Reading a minibinder's interface with a bacterial aspartic protease

The target is a bacterial clan AA aspartic protease, possibly one domain of the full protein. The binder is a 71-residue minibinder.

Target sequence: MVTEPATVNWRSYVGRFSVEFDIANHEDVVQAKKGHISLEQVRRARISGVVDTGATRLVLPASVVASLGLPESGQVTVRMADGRRETKTIVSDAQVEIQGRSSVLTAVVEPGRSDALIGAIVLEELDFVPDCTAQTLVPRDPRGIFAELD

Starting binder sequence: EIVKAKLYDENDKYVETKDAELIPGSLPGYIQAYVNMEPNIKQLVSIPATSPDRSTDLDYAGKKYRVEIVD

The predicted pose of the binder on its target:
């Protein structure tokens, strides 16, 4: 369980909260749309993720990556919380859906994690604003996702 | 609709029982459920409604299971 300390002389993340969201293997979704596999063969899970505006990317537990069969697509060097640098695997084809908004993303694989981490890129892609007081994600515009097309 | 999911390993040996949530309005001909594989991870399983033992195969975290939904 990720918890805030009982007493704090060090920083805690203001606005950290968890949301439940759906994730699917996007290749499976495409294959199902083409009729090559059936809808029940699409690998999917519903997982909890910490909204953390101090993080950049989507981070997934290794168990989720393996269970959904998400393909490796590269590596990234990351700065760990203690200042160490490590090389982490990146996977692709993570089709994420939060509150009716979806996108296909890459994700960093974190073997020691039991939940997802929802970083700034995810919020920008789906056009959400975190509401730290209500501890929920709010659409930036209730009419839909806004993007610049130029 | 909380139910139970019994997990068996690839040697058909009982492993454990997990909570699961039935999905209303499942695909025609299927029973679908989210199985609470870990506290923060619910894995979708889809079982043909005609299955005599209400079970299906599940690959989770690199391990193979047979999962059986029990009311």
């Amino acid at each position: 369980m990720v918890t805030e300390p009982a007493t704090v002389n060090w920083r805690s993340y203001v606005g950290r909260f968890s949301v439940e969201f759906d994730i699917a293997n996007h290749e499976d979704v495409v294959q199902a749309k083409k009729g090559h596999i059936s809808l029940e063969q699409v690998r999917r899970a519903r997982i909890s993720g910490v909204v953390d505006t101090g993080a950049t990317r989507l981070v997934l537990p290794a168990s989720v990556v393996a269970s959904l069969g998400l393909p490796e697509s590269g590596q990234v060097t990351v700065r760990m919380a203690d200042g160490r640098r490590e090389t982490k695997t990146i996977v692709s084809d993570a089709q994420v859906e939060i509150q009716g908004r979806s996108s296909v993303l890459t994700a960093v694989v974190e073997p020691g994690r039991s939940d997802a981490l929802i970083g700034a890129i995810v919020l920008e892609e789906l056009d959400f604003v975190p509401d730290c007081t209500a501890q929920t994600l709010v659409p930036r515009d209730p009419r839909g996702i806004f993007a610049e097309l130029d | 609709e909380i139910v139970k999911a019994k997990l068996y390993d690839e040697n058909d040996k009982y492993v454990e029982t997990k909570d699961a949530e039935l999905i209303p309005g499942s695909l025609p001909g299927y029973i679908q459920a989210y199985v609470n594989m870990e506290p923060n991870i619910k894995q979708l399983v889809s079982i043909p409604a005609t299955s005599p033992d209400r079970s299906t195969d599940l690959d989770y975290a690199g391990k193979k299971y047979r999962v059986e939904i029990v009311d």

The site centers on the target strand running from R44 to S48. Around it lie the target's E20 and D22, a helical patch with L39 and E40, a helix carrying S63, V64 and S67, and a loop with S114 and D115.

The binder lays its fourth strand along that target strand, with binder N40, K42 and L44 making backbone hydrogen bonds to target S48, R46 and R44. Binder L27, Y30 and S46 meet the target's helical patch, while binder Y60 and A61 face the other helix.

All structures here are computed, and each mutation's effect is inferred from a prediction, with nothing measured. Every step mutates the binder and is compared with the baseline, the best design so far.

Q: What is the predicted binding verdict on D59N?

A: Favorable: stronger binding. Binder residue 59, on the fifth strand, only grazes target S67 both before and after, so the contacts do not explain the gain. The mutation removes a negative charge while preserving size, and it joins the baseline.

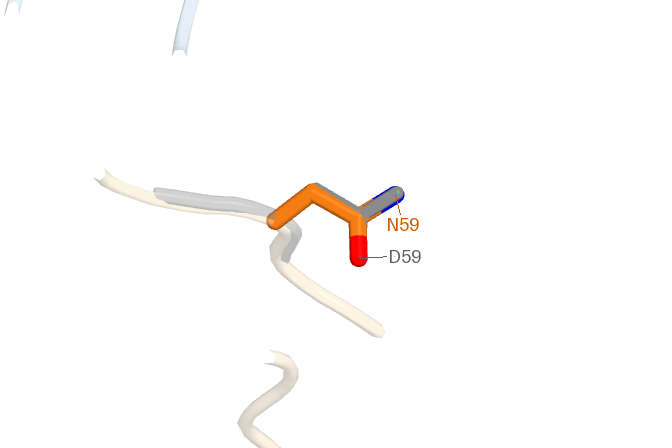
D59N, with no target residue close enough to draw; close-ups show the old side chain in gray, the new one in orange and target residues in blue. In every panel, a dashed line is a polar contact in that particular model; the discussion ignores those that don't recur across predictions.

Q: True or false: with Y34W and K42T, the binder is predicted to bind less well than the baseline.

A: True, far less well. In the baseline, binder Y34 rests against target A45 and R46, and binder K42 forms a salt bridge with target E20. The variant cannot be placed reliably on the target. Threonine cannot make that salt bridge and tryptophan needs more room, but this step cannot separate the two effects.

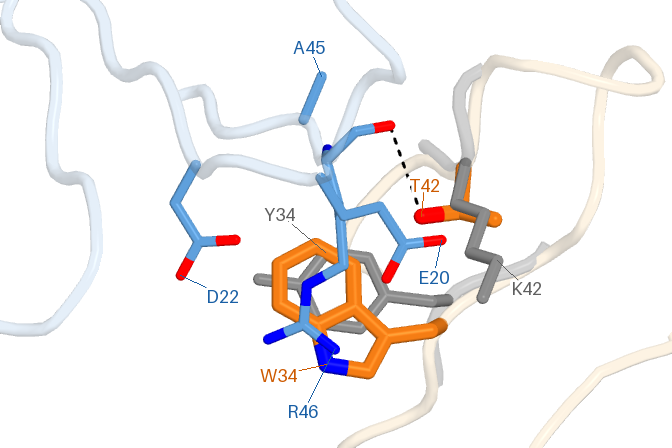
Y34W and K42T with target E20, D22, A45 and R46.

Q: Is the binder expected to bind better with Q32E?

A: No, much worse. Binder Q32, on the third strand, brushes target E40, whereas the glutamate finds no lasting partner. Binder Y34 trades its contact with target A45 for a hydrogen bond to target D22, and binder E38 loses its hydrogen bond to target S63. A new negative charge near target E40 may be unwelcome in this particular arrangement.

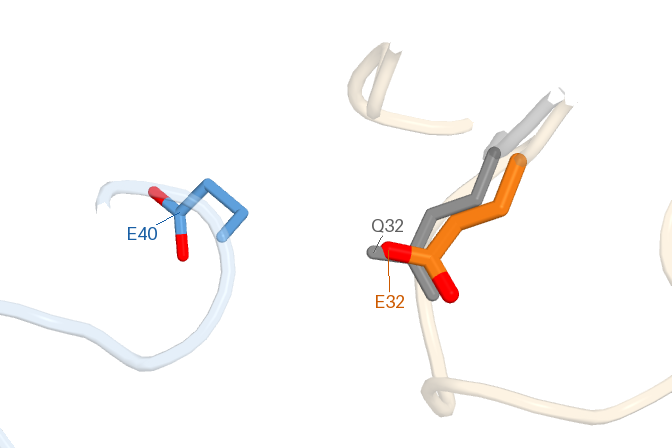
Q32E with target E40.

Q: How would predicted binding shift if the binder took on I41K and S46T?

A: It would likely weaken sharply. Binder I41 nestles among target I47, P61 and V64, while binder S46 hydrogen-bonds to the backbone of target E40. With both mutated, no dependable bound arrangement emerges. A charge in that nonpolar pocket is a plausible cause, though threonine's extra methyl group could also contribute.

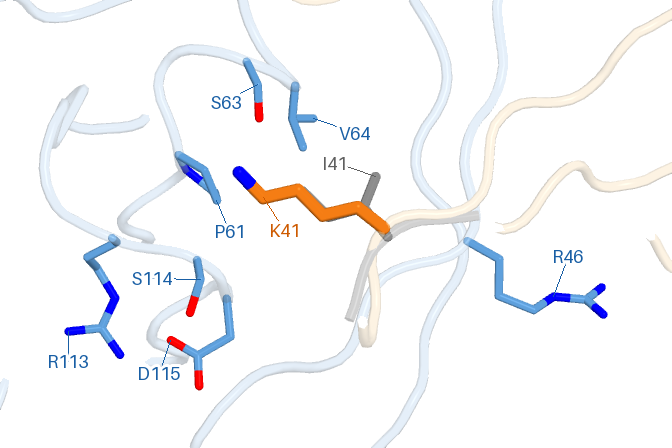
I41K, laid onto the earlier design's pose, with target residues including P61, V64 and D115.

Q: What is the computed verdict on Q43T?

A: Strongly unfavorable: much weaker binding. Binder Q43, in the middle of the pairing strand, hydrogen-bonds to the backbone of target R44. Threonine loses that bond and makes only glancing contact with target R44 and A45, and the binder settles differently. A short, branched side chain probably lacks the reach needed here.

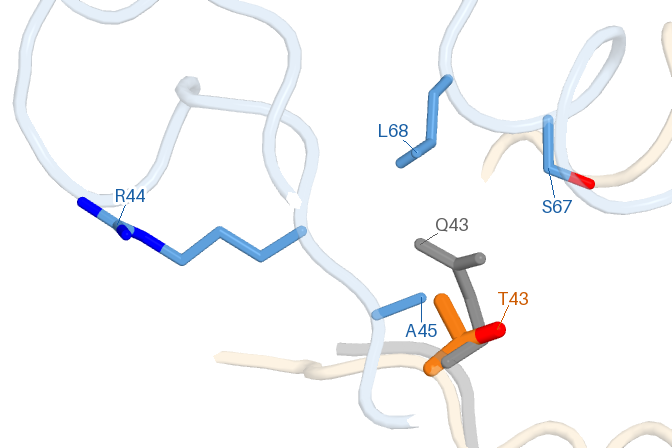
Q43T with target R44, A45, S67 and L68.

Q: True or false: L44F leaves the binder with weaker predicted binding than the baseline.

A: True, it binds less well in the prediction. Phenylalanine keeps the leucine's backbone hydrogen bond and its contact with target R44, but binder Y34 loses touch with target A45. The ring may be too bulky for this spot, although the contacts offer little direct evidence.

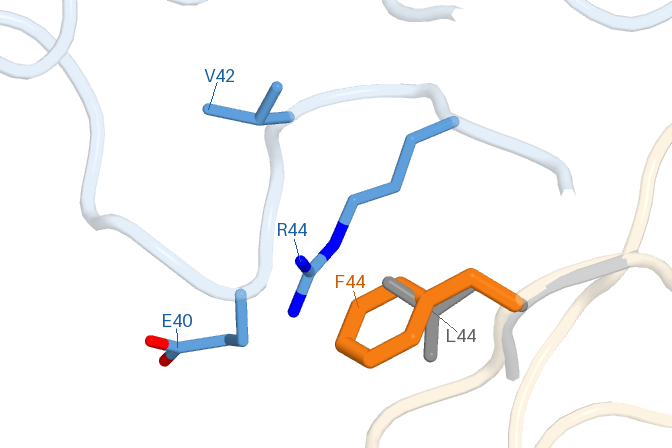
L44F with target E40, V42 and R44.

Q: Does the modelled binder bind better with K42A?

A: No, far worse. Alanine keeps the backbone hydrogen bond to target R46, but the salt bridge to target E20 and the packing against target R46 disappear, and the binder moves. Lysine seems to do two jobs, laying its hydrocarbon stem along the arginine and offering its charged tip to the glutamate. Losing these could also account for the earlier result with K42T.

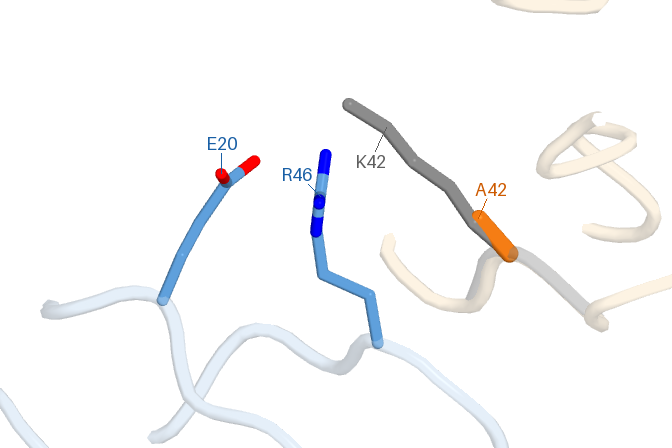
K42A with target E20 and R46.

Q: How would Q43M shift predicted binding?

A: It would probably strengthen greatly. Methionine gives up the glutamine's hydrogen bond to target R44 and instead lies against target A45 and S67, spanning strand and helix. The gain comes even though binder E38 loses its hydrogen bond to target S63 and binder Y60 eases away from target S67. Taken with Q43T, this suggests that the position rewards length, especially in a flexible nonpolar side chain. Q43M joins D59N in the baseline.

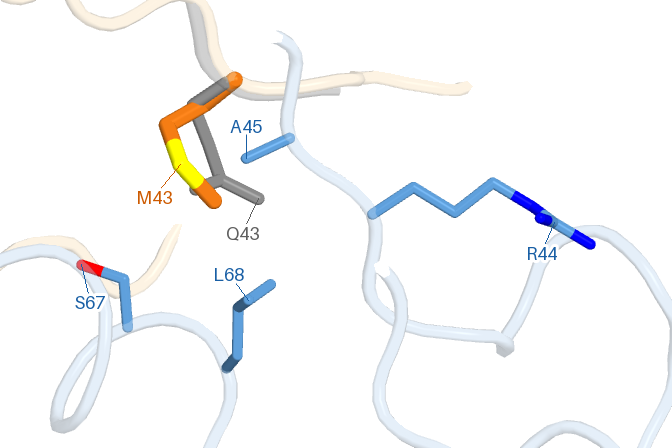
Q43M with target R44, A45, S67 and L68.

Q: What is the predicted verdict on Y60K?

A: Unfavorable: much weaker binding. Binder Y60 only skims target S63 and S67, and lysine skims S67 alone. More changes elsewhere: binder L27, Y34 and A61 lose contact with target E40, A45 and S63, respectively. Binder Y34 gains a hydrogen bond to target D22, and binder P48 meets target E40. The ring may help hold the binder's interface in shape.

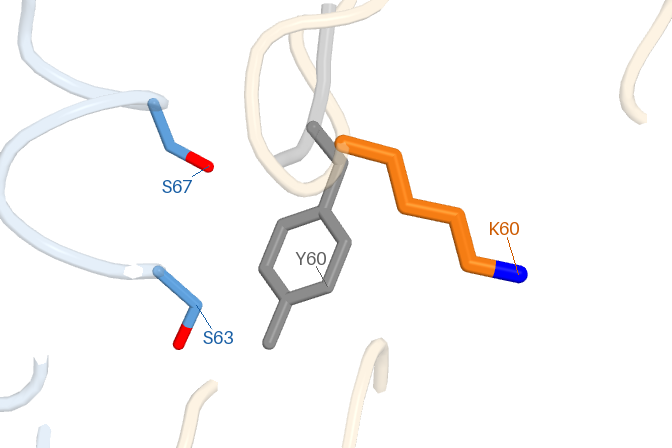
Y60K with target S63 and S67.

Q: True or false: on the baseline that now carries M43, Q32E weakens predicted binding.

A: False; predicted binding is about the same. Binder Q32 has no regular target partner in this baseline, and the glutamate forms a salt bridge with target R44. Binder Y34 again swaps target A45 for D22. A mutation that was costly before is now tolerated, so its effect depends on the rest of the design. The baseline keeps Q32.

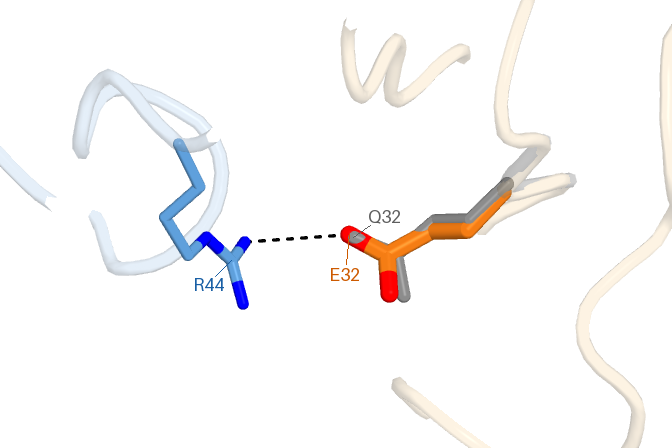
Q32E with target R44.

Q: Is binding predicted to improve with Y60F?

A: No, it stays about the same. Phenylalanine sits just as lightly against target S63 and S67 as tyrosine does. The hydroxyl appears dispensable, and the contrast with lysine points to the nonpolar ring as the useful part. The baseline keeps Y60.

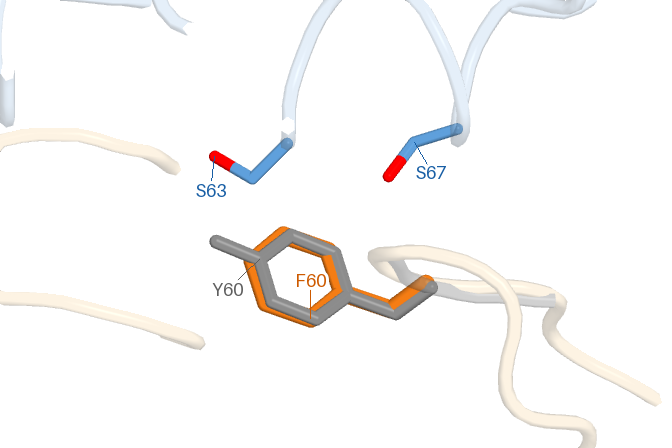
Y60F with target S63 and S67.

Q: How would modelled binding shift with A61K?

A: It would likely weaken a great deal. In this binder loop, lysine preserves the alanine's contact with target S63 and its backbone hydrogen bond to target S67, and binder Y60 even sits more firmly against S67. The contacts do not explain the loss. A long side chain may be hard to accommodate so close to the helix.

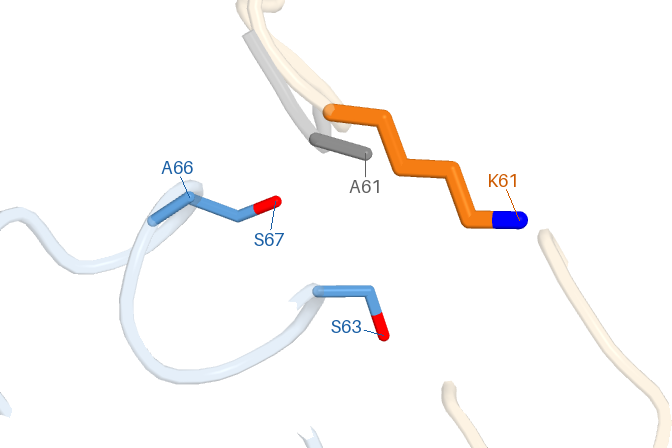
A61K with target S63, A66 and S67.

Q: What is the computed verdict on L44E?

A: Indifferent: no real change. Glutamate retains the backbone hydrogen bond and packing with target R44 and adds a salt bridge to it, while binder Y34 loses contact with target A45. Exposed salt bridges often give little net benefit, because both charges are already well served by water. The baseline keeps L44.

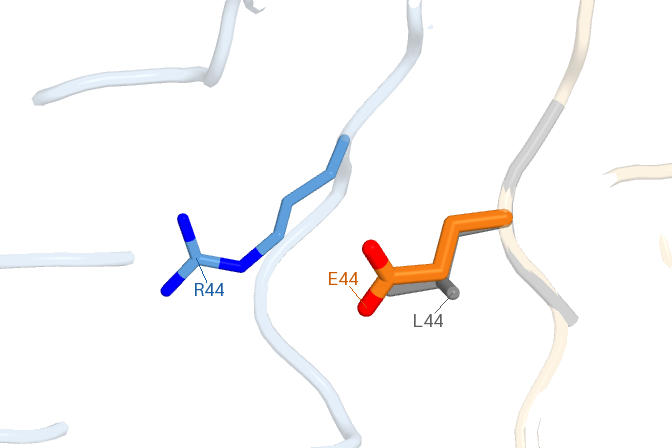
L44E with target R44.

Q: True or false: with L27E and L44I, the binder is expected to bind less well than the baseline.

A: False; it is predicted to bind better. Isoleucine keeps the interactions with target R44 and also reaches target A45, which binder Y34 releases. In the binder's loop, E27 stays against target L39 but leaves target E40. Binder Y30 moves its packing from target E40 to L39, binder S46 also meets L39, and binder P48 settles against E40.

Isoleucine's branching suits a strand, and glutamate may encourage the rearrangement by avoiding the like-charged target E40, but neither mutation can be credited alone. Both enter the baseline.

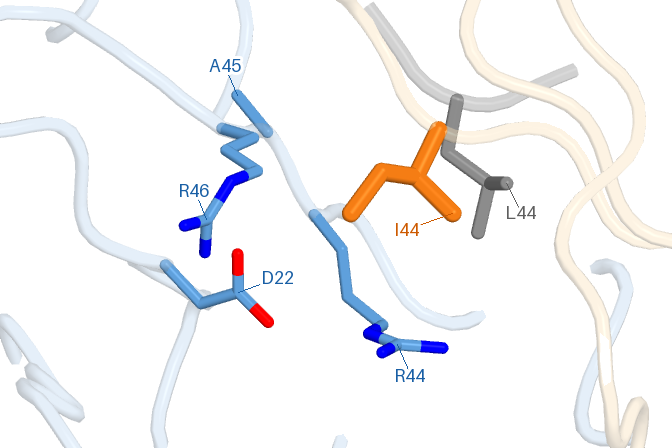
L44I with target D22, R44, A45 and R46.

Q: Does A61L improve predicted binding?

A: No, it makes it worse. Leucine keeps the same contact with target S63 and backbone hydrogen bond to target S67, so the contacts again leave the loss unexplained. Since both a charged and a nonpolar replacement fare worse than alanine, size is the likelier common problem.

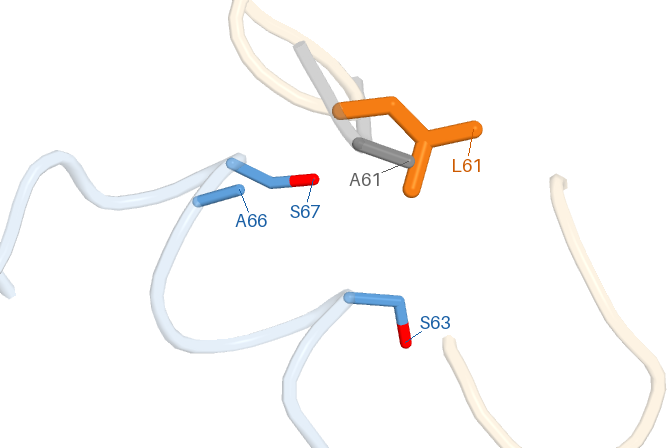
A61L with target S63, A66 and S67.

Q: How would predicted binding shift if the binder took on P48H?

A: It would probably not shift. Histidine leans on target E40 as the proline does, at the far end of the binder's fourth strand. This edge of the interface seems to accept quite different rings. The baseline keeps P48.

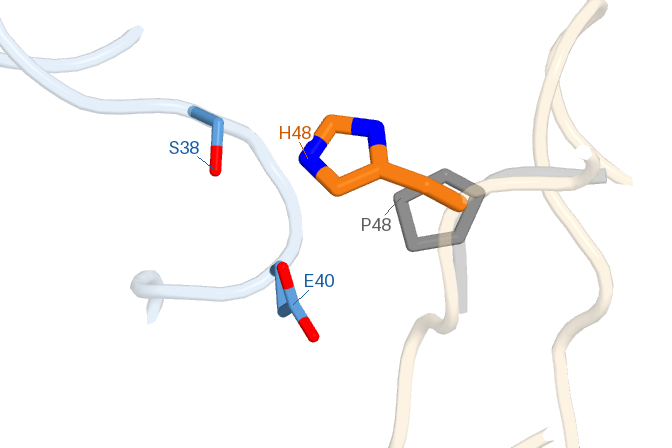
P48H with target S38 and E40.

Q: What is the modelled verdict on I44V with Y60R?

A: Unfavorable: far weaker binding. Valine preserves the isoleucine's interactions with target R44 and A45. Arginine only brushes target S67, while binder N59 comes up against that same serine. The result resembles Y60K, which makes losing the ring for a positive charge the main suspect, but a cost from valine cannot be excluded.

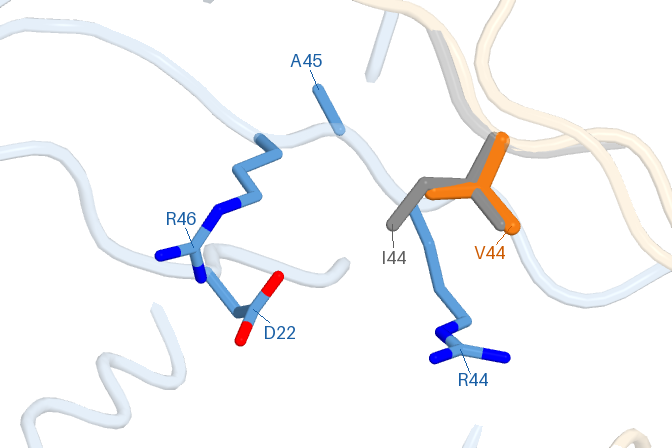
I44V with target D22, R44, A45 and R46.

Q: True or false: Y30M and A61E together lower predicted binding.

A: True, and by a wide margin. In the baseline, binder Y30 covers target L39 and binder A61 sits against target S63. The variant has no trustworthy placement on the target. Glutamate fits the pattern of larger side chains faring poorly at binder position 61, though losing the tyrosine ring may matter too.

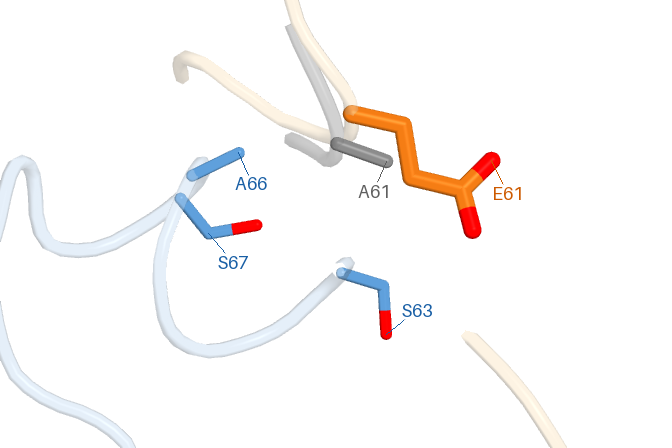
A61E, laid onto the earlier design's pose, with target S63, A66 and S67.

Q: Is the binder expected to bind better with I41T?

A: No, about the same. Threonine keeps the contact with target I47 but loses target V64, while binder N40 gains a hydrogen bond to target S114. The pocket apparently accepts a smaller, uncharged side chain that branches like isoleucine. The baseline keeps I41.

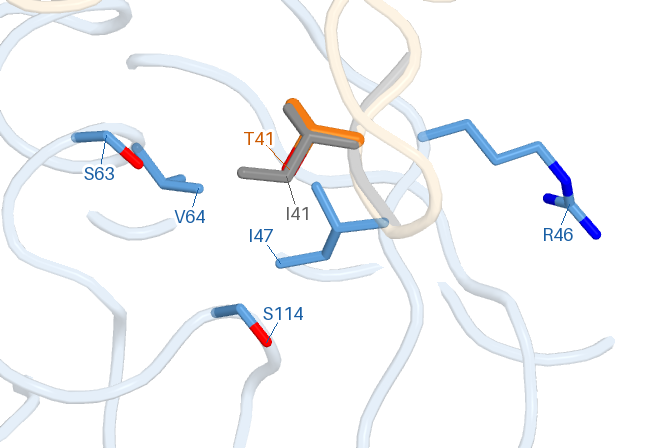
I41T with target R46, I47, S63, V64 and S114.

The best design overall carries L27E, Q43M, L44I and D59N. Its modelled interface is confident, and it is predicted to bind far better than the starting binder.

Final binder sequence: EIVKAKLYDENDKYVETKDAELIPGSEPGYIQAYVNMEPNIKMIVSIPATSPDRSTDLNYAGKKYRVEIVD

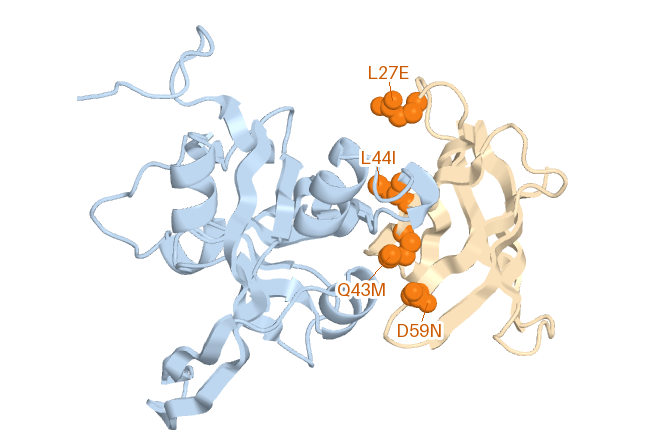
The whole final complex, with the target in pale blue, the binder in pale orange and side chains that differ from the start as orange spheres.

For this target, the predictions favor a binder strand whose positions 40, 42 and 44 pair through the backbone with target S48, R46 and R44. Along it, they favor lysine at binder position 42 to reach target E20, and a long nonpolar methionine at 43 against target A45 and S67. Isoleucine or threonine serves at binder position 41, against target I47. Binder position 44 accepts leucine or glutamate, and the best design pairs isoleucine there with E27.

On one flank, the favored design gathers binder E27, Y30 and S46 around target L39, with binder P48 and T56 at target E40. On the other, beside target S63 and S67, the predictions favor asparagine over aspartate at binder position 59, an aromatic ring at 60 and a small alanine at 61.

They argue against shortening binder residues 42 or 43, placing phenylalanine at 44, swapping the ring at 60 for a positive charge, or enlarging 61. Lysine at binder position 41 is suspect, though it appears only alongside another mutation. New salt bridges to target R44 bring no predicted gain, while the largest improvement comes from the nonpolar side chain spanning the target's strand and helix.